The site on the sulfur carrier protein ThiS from Mucispirillum poses a mixed chemical problem. Greasy side chains on its strands lie among acids, lysines, amides and exposed backbone, so an antibody Fv must cover a nonpolar surface while accommodating the polar groups around it. Every structure and binding outcome here comes from prediction, and nothing has been measured.

Target sequence: MNVKINGENHTFNDNITLENIIKELNITINSIVAEVNGQVITKEKFSNTVIKDNDVIELIKFVGGG

Starting Fv: VH: EVQLVESGGGLVQPGGSLRLSCAASGFTFDDYFMSWVRQAPGKGLEWVSLIRNRGNRIYYADSVKGRFTISRDNSKNTLYLQMNSLRAEDTAVYYCARFGVLDSSAVFDVWGQGTLVTVSS VL: DIQMTQSPSSLSASVGDRVTITCQASQDIDTLLNWYQQKPGKAPKLLIYDAGKLHTGVPSRFSGSGSGTDFTFTISSLQPEDIATYYCQQYRKYPLTFGQGTKVEIK

Co-folded model of the target and the binder:
Amino acid sequence: MNVKINGENHTFNDNITLENIIKELNITINSIVAEVNGQVITKEKFSNTVIKDNDVIELIKFVGGG
Amino acid sequence: EVQLVESGGGLVQPGGSLRLSCAASGFTFDDYFMSWVRQAPGKGLEWVSLIRNRGNRIYYADSVKGRFTISRDNSKNTLYLQMNSLRAEDTAVYYCARFGVLDSSAVFDVWGQGTLVTVSS
Amino acid sequence: DIQMTQSPSSLSASVGDRVTITCQASQDIDTLLNWYQQKPGKAPKLLIYDAGKLHTGVPSRFSGSGSGTDFTFTISSLQPEDIATYYCQQYRKYPLTFGQGTKVEIK
Repeated sequence: MNVKINGENHTFNDNITLENIIKELNITINSIVAEVNGQVITKEKFSNTVIKDNDVIELIKFVGGG
Repeated sequence: EVQLVESGGGLVQPGGSLRLSCAASGFTFDDYFMSWVRQAPGKGLEWVSLIRNRGNRIYYADSVKGRFTISRDNSKNTLYLQMNSLRAEDTAVYYCARFGVLDSSAVFDVWGQGTLVTVSS
Repeated sequence: DIQMTQSPSSLSASVGDRVTITCQASQDIDTLLNWYQQKPGKAPKLLIYDAGKLHTGVPSRFSGSGSGTDFTFTISSLQPEDIATYYCQQYRKYPLTFGQGTKVEIK
């Protein structure tokens, strides 16, 4: 399936979760904010958020202090 | 020291234009989303606009869409707000704010001291 | 759009009092809520993020709680330097929105 992440196209297996996408991109879960189709998904829901074909994901990963 | 310094505020007539600048220092500017937040005299905070770190995505409050343009120049560590077709209700202190991530939360963690825009005849 | 409603709009309390401010979201925002302090003539300052987490350097007399639509901000023992206006702010979705503010004064 095709997914747009931070404006770039990516291809993943069907039924992949947001948590697995973040891990495949080598991103530390505690260092990001994730938006799916314009809504923020809390980190506690990453493992339960199944990504669908043509979903738009925005990952905000900045170190802003402690 | 992380610092944001706004400039460009002033008195302008309705229908006029003004460009605000925000100079950033003490951090890697192009790692952060940046935002404008305004506060009318004696009133609360109102989010105006936000721009991603590479400038590839931009969001506006409905009250300013079509009139205001946010932009950034990462080579100059500067955030801009072009304000056109100004109205009296745009009178406010305009804050530049850094939109960062703290423990998986999105926060406005650094603010400038603001620049006053007055729209009046 | 998600509207944020704070209560009360203003309050007056004595040094040492417990102060409680509420914030209600018009729709479910999970814990995606921050609290800011703005002292007179100053820029806002982050106090609490993710509904209840204290920002580094913020005194422990400040706390927050809640999830969903109903949130509470507490100052356990009001100090003179806590004179300010306090704002809640959601980041569940755009547009980002603030509460109207709660002005806290000392009697």

Numbering runs sequentially along each chain. Antibody residues are marked heavy-chain or light-chain, and each mutant is compared with the parent sequence, the best design so far.

## Mutant 1: the heavy-chain CDR3 loop

With heavy-chain V101I + D103Q + S104Y, predicted affinity falls. In the parent, heavy-chain V101 rests on target I32, V33, I60 and F62, D103 forms a salt bridge with target K43, and S104 hydrogen-bonds to the target backbone at I29, N30 and I32. The mutant cannot be placed reliably, so which change does the harm is unclear.

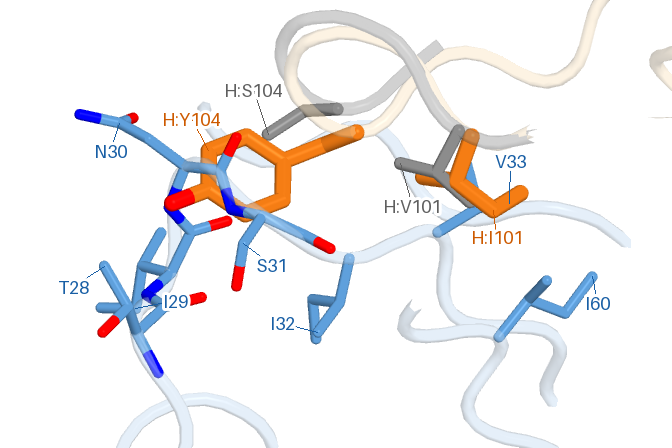
Heavy-chain S104Y and V101I are overlaid on the earlier pose near target N30, I32 and I60, with old side chains gray, new ones orange and target residues blue. Dashes in these pictures mark polar contacts in a single prediction; only those that persist from model to model count as bonds in the text.

## Mutant 2: polar groups on both chains

Heavy-chain D31V + S104D with light-chain R92K + Y94F underperforms in silico. Again the binding pose is uncertain. Aspartate at heavy-chain 104 cannot donate a hydrogen bond as serine can, and light-chain F94 lacks the hydroxyl for bonding to target E35. Either could contribute. The starting sequence remains the parent.

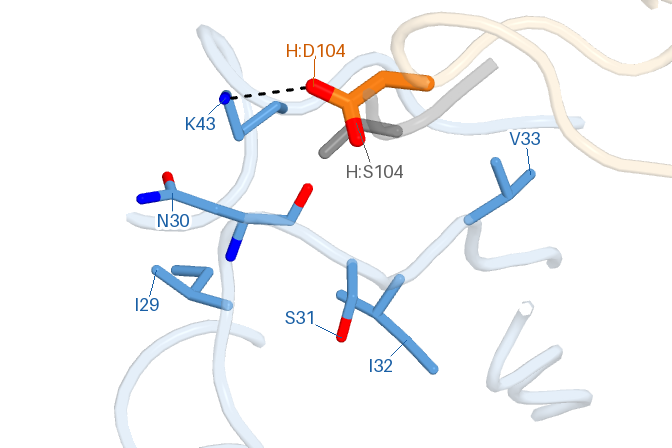
Heavy-chain S104D is shown beside target I29, N30 and I32.

## Mutant 3: heavy-chain CDR2 and CDR3

Predicted affinity rises with heavy-chain R57T + L102I + S104Y. Heavy-chain Y104 bonds to target S31 through the backbone and lays its ring against S31, I32 and K43. Heavy-chain T57 trades a salt bridge with target E58 for a hydrogen bond and packing, while I102 leaves target G66 and only grazes S31.

The ring plausibly covers surface that serine cannot, though S104Y also appears in mutant 1, so its companions matter. All three mutations are carried forward.

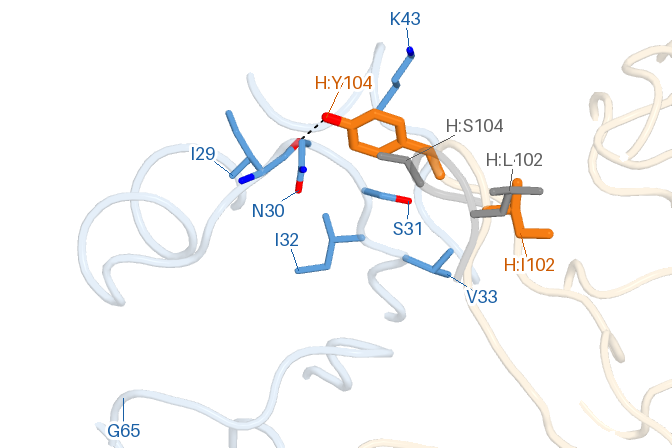
Heavy-chain S104Y and L102I are shown near target S31, I32 and K43.

## Mutant 4: side-chain length

Heavy-chain S105A + A106L with light-chain D30E outperforms the parent in silico. Heavy-chain A106 reaches only target V33, whereas leucine spans V33 and I60, a natural match for these aliphatic residues. Light-chain E30 exchanges packing on target T42 for a salt bridge with K45. Heavy-chain A105 makes no lasting contact, and Y104 now meets target F62.

Better filling and charge pairing may both help, despite some lost packing by heavy-chain V101. This becomes the parent sequence.

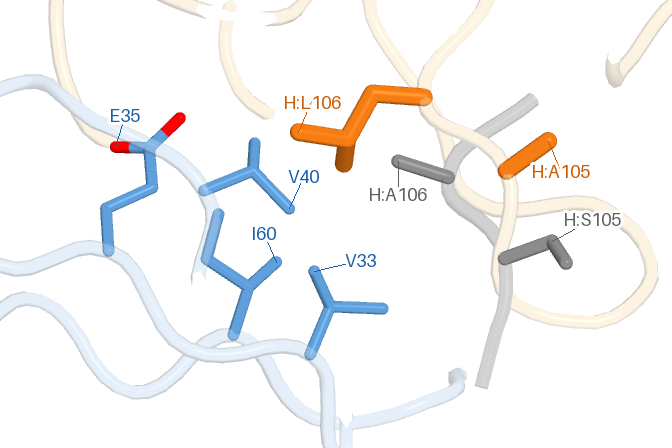
Heavy-chain A106L and S105A are shown near target V33 and I60.

## Mutant 5: two tyrosines and an asparagine

Predicted affinity is lower for heavy-chain Y32R + N56D with light-chain Y91L. Heavy-chain R32 gives up the tyrosine's packing on target V63, and D56 loses the hydrogen bond to the target N6 backbone. Light-chain 91 only brushes target V40 either way. The charged replacements seem poorly suited to these uncharged partners, and the parent stays.

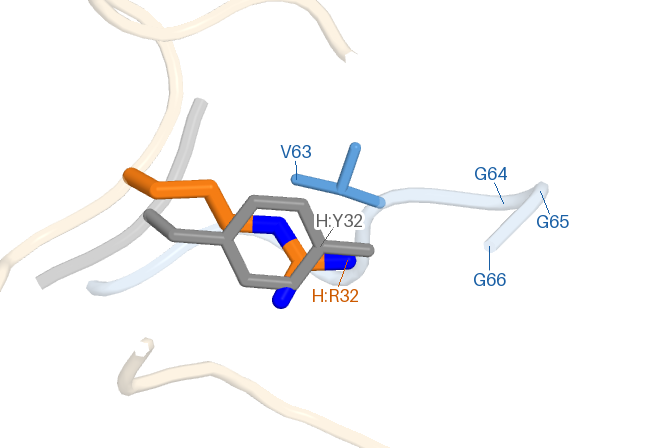
Heavy-chain Y32R is shown beside target V63 and G64.

## Mutant 6: light-chain position 32

Light-chain L32F alone lowers predicted affinity. Leucine sits against target V40, and phenylalanine touches both V40 and T42. The contacts do not explain the loss, although a rigid ring may fit this space less comfortably. Touching more of the target need not mean a better fit, and leucine is kept.

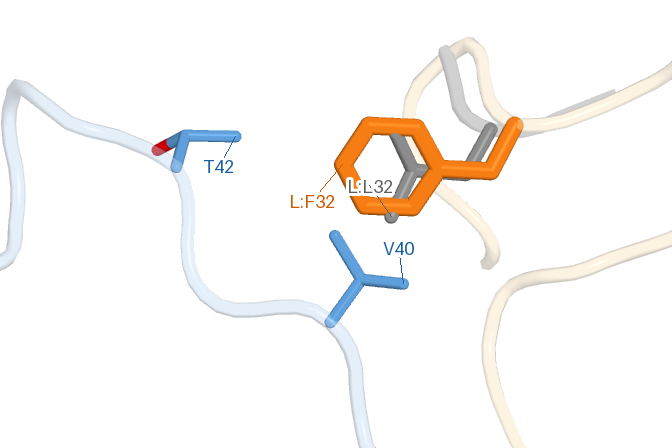
Light-chain L32F is shown against target V40 and T42.

## Mutant 7: heavy-chain position 33

Heavy-chain F33I leaves predicted affinity essentially unchanged. Both side chains lie against target I60, suggesting that this spot needs nonpolar bulk but not necessarily a ring. With no clear gain, the parent keeps phenylalanine.

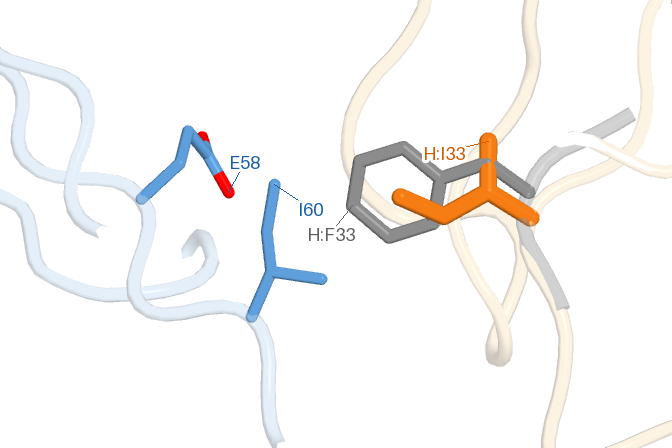
Heavy-chain F33I is shown beside target I60 and E58.

## Mutant 8: leucines and arginines

For heavy-chain T57R + Y104L with light-chain L54R + Y94L, predicted affinity falls. Heavy-chain L104 shifts onto target I32 and V33, abandoning tyrosine's packing on N30 and F62 and its bond to the N30 backbone. Light-chain L94 keeps the backbone bond with target G38 but loses E35.

Heavy-chain R57 restores the salt bridge to target E58, yet approaches the like-charged K4. Light-chain 54 stays off the interface. Lost hydrogen bonds and repulsion are both plausible costs, and nothing is carried forward.

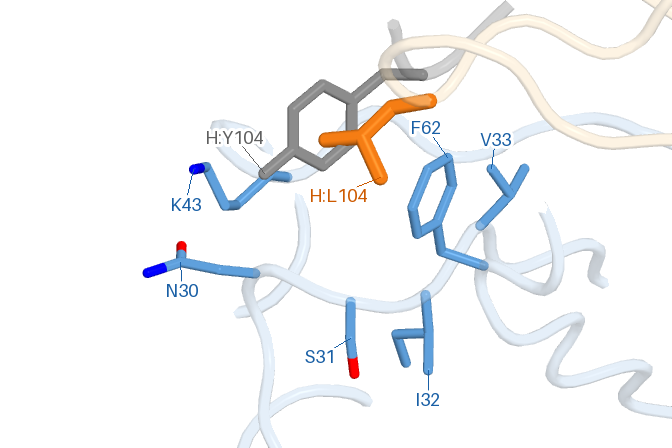
Heavy-chain Y104L is shown among target N30, I32, V33 and F62.

## Mutant 9: aromatic substitutions

Heavy-chain D109F with light-chain L32F + Y91W + Y94F underperforms heavily in silico. Light-chain F32 and W91 both press on target V40, which may crowd it. Light-chain F94 still lies against target E35 but offers the acid no hydrogen bond, and heavy-chain 109 loses its faint contact with target G66. Only L32F is known to be unfavorable by itself in these predictions. The parent is retained.

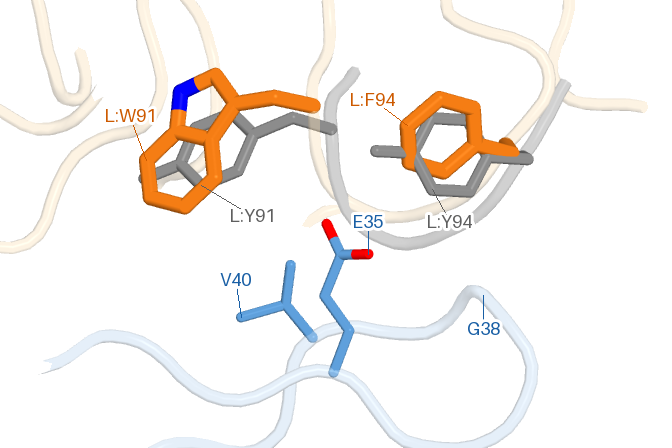
Light-chain Y94F and Y91W are shown near target E35, G38 and V40.

## Mutant 10: light-chain position 92

Predicted affinity is higher with light-chain R92Y. Arginine packs on target Q39 and bonds to the V40 backbone, but holds a positive charge near K45. Tyrosine keeps the packing and the backbone-to-backbone bond, removes that charge and hydrogen-bonds to Q39. Heavy-chain Y104 also gains packing and a hydrogen bond with target K43.

This single mutation earns the credit, probably by easing repulsion while keeping a broad contact surface. It joins the parent sequence.

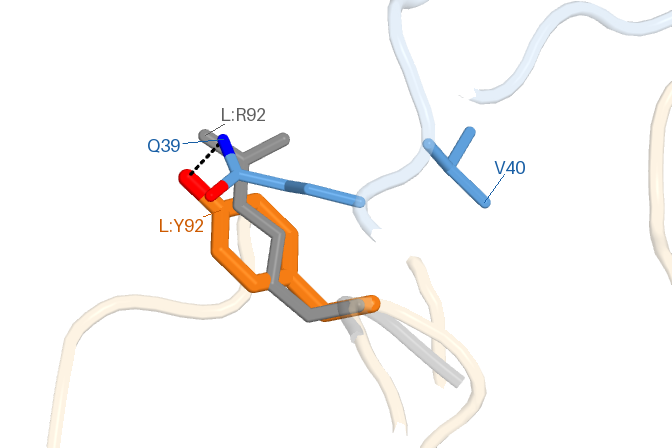
Light-chain R92Y is shown beside target Q39 and V40.

## Mutant 11: polar heavy-chain substitutions

With heavy-chain D31Q + Y104S + L106N, predicted affinity falls sharply. In the parent, these positions cover target V63, the N30, K43 and F62 group, and the V33 and I60 pair, respectively. No dependable pose emerges for the mutant. Stripping away a ring and putting an amide against hydrocarbon probably undermine the central packing. The parent stands.

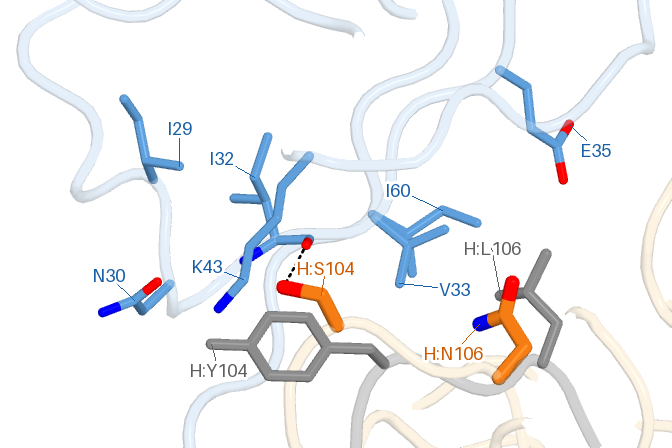
Heavy-chain Y104S and L106N are shown near target N30, V33, K43 and I60.

## Mutant 12: nonpolar substitutions

Heavy-chain Y59M with light-chain L32I + Y92F underperforms in silico. Light-chain F92 still packs on target Q39 but cannot hydrogen-bond to its side chain. Light-chain I32 keeps target V40 but loses T42, which the parent's leucine now reaches. Heavy-chain 59 loses only glancing contacts, and Y104 no longer bonds to target K43. These losses may add up, and none of the mutations is kept.

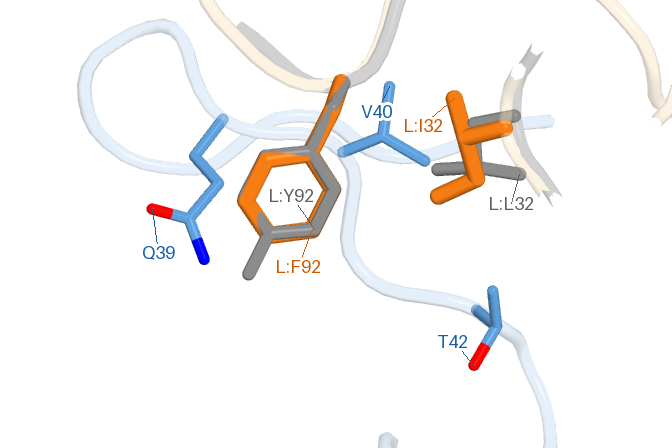
Light-chain Y92F and L32I are shown near target Q39, V40 and T42.

## Mutant 13: two arginines and a ring

Predicted affinity holds about level with heavy-chain R52Q + R54L and light-chain Y92W. Heavy-chain Q52 replaces the salt bridge to target E58 with a hydrogen bond, and position 54 has no steady contact before or after. Light-chain W92 keeps the Q39 packing and V40 backbone bond on the target, without bonding to Q39. That bond may therefore be dispensable, unless another mutation compensates. The parent is unchanged.

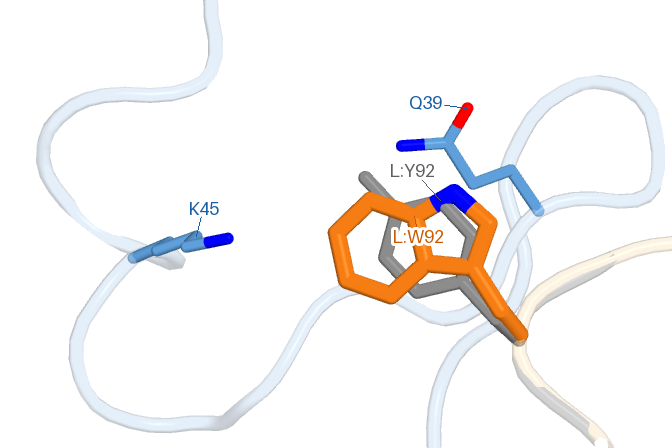
Light-chain Y92W is shown near target Q39 and K45.

## Mutant 14: heavy-chain CDR2 and light-chain 91

Heavy-chain N53D + R54N + N56S with light-chain Y91F raises predicted affinity. Heavy-chain S56 preserves the bond to the target N6 backbone, N54 just reaches N6, and D53 makes no steady contact. Light-chain 91 still only skims target V40.

The mutated residues' own contacts explain little. However, the unchanged heavy-chain R52 gains hydrogen bonds to target N6 and the L59 backbone, so the loop may position it better. All four mutations are carried forward.

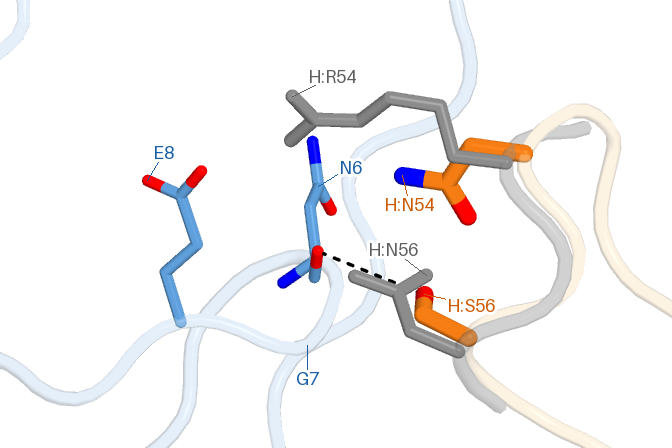
Heavy-chain N56S and R54N are shown beside target N6, G7 and E8.

## Mutant 15: contact residues on both chains

Predicted affinity is far lower for heavy-chain R52H + T57M with light-chain L32T + Y92N. Heavy-chain H52 still bonds to target E58 but loses the salt bridge and the links to N6 and L59, while M57 moves from target E58 to V56. Light-chain T32 hardly reaches target V40 and T42. Light-chain N92 keeps tyrosine's hydrogen bonds but not its packing on target Q39, hinting that those bonds alone are insufficient. The parent is kept.

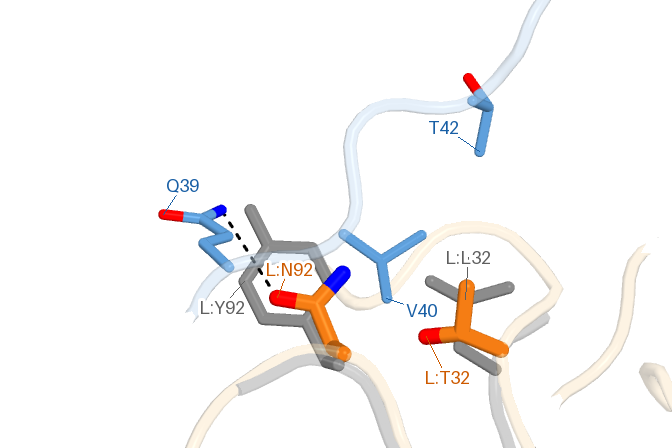
Light-chain Y92N and L32T are shown near target Q39, V40 and T42.

## What the predictions favor

The best design overall is mutant 14, with predicted affinity far above the start and a confidently modelled interface. It carries heavy-chain N53D + R54N + N56S + R57T + L102I + S104Y + S105A + A106L and light-chain D30E + Y91F + R92Y.

Final Fv: VH: EVQLVESGGGLVQPGGSLRLSCAASGFTFDDYFMSWVRQAPGKGLEWVSLIRDNGSTIYYADSVKGRFTISRDNSKNTLYLQMNSLRAEDTAVYYCARFGVIDYALVFDVWGQGTLVTVSS VL: DIQMTQSPSSLSASVGDRVTITCQASQDIETLLNWYQQKPGKAPKLLIYDAGKLHTGVPSRFSGSGSGTDFTFTISSLQPEDIATYYCQQFYKYPLTFGQGTKVEIK

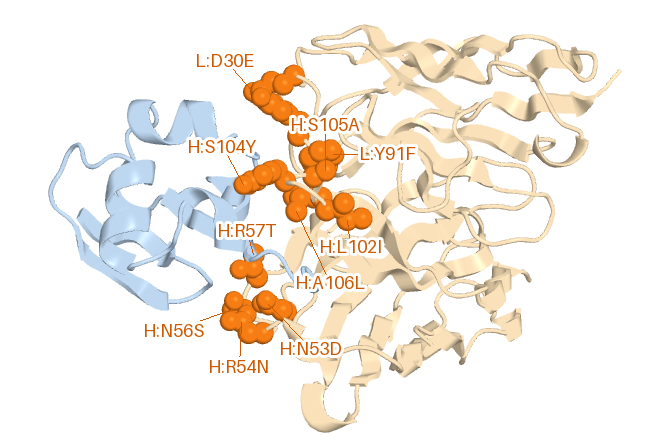
The final complex shows the target in pale blue and the antibody in pale orange, with side chains that differ from the start as orange spheres.

The predictions favor nonpolar cover for target V33, I60 and F62, supplied by heavy-chain V101, L106 and either phenylalanine or isoleucine at 33, with heavy-chain Y32 on target V63. Where packing meets polar groups, they favor tyrosine: heavy-chain 104 at target N30 and K43, light-chain 94 at E35, and light-chain 92 at Q39, where tryptophan may also serve.

Around the rim, they favor light-chain E30 opposite target K45, and heavy-chain R52, S56 and T57 bonding to target N6 and E58. Leucine at light-chain 32 suits target V40 and T42.

They disfavor a ring at light-chain 32, positive charge near target K45, and small polar replacements for the central packing residues. Only the preferences at heavy-chain 33 and light-chain 32 and 92 rest on single mutations; the rest are inferred from contacts and combined changes.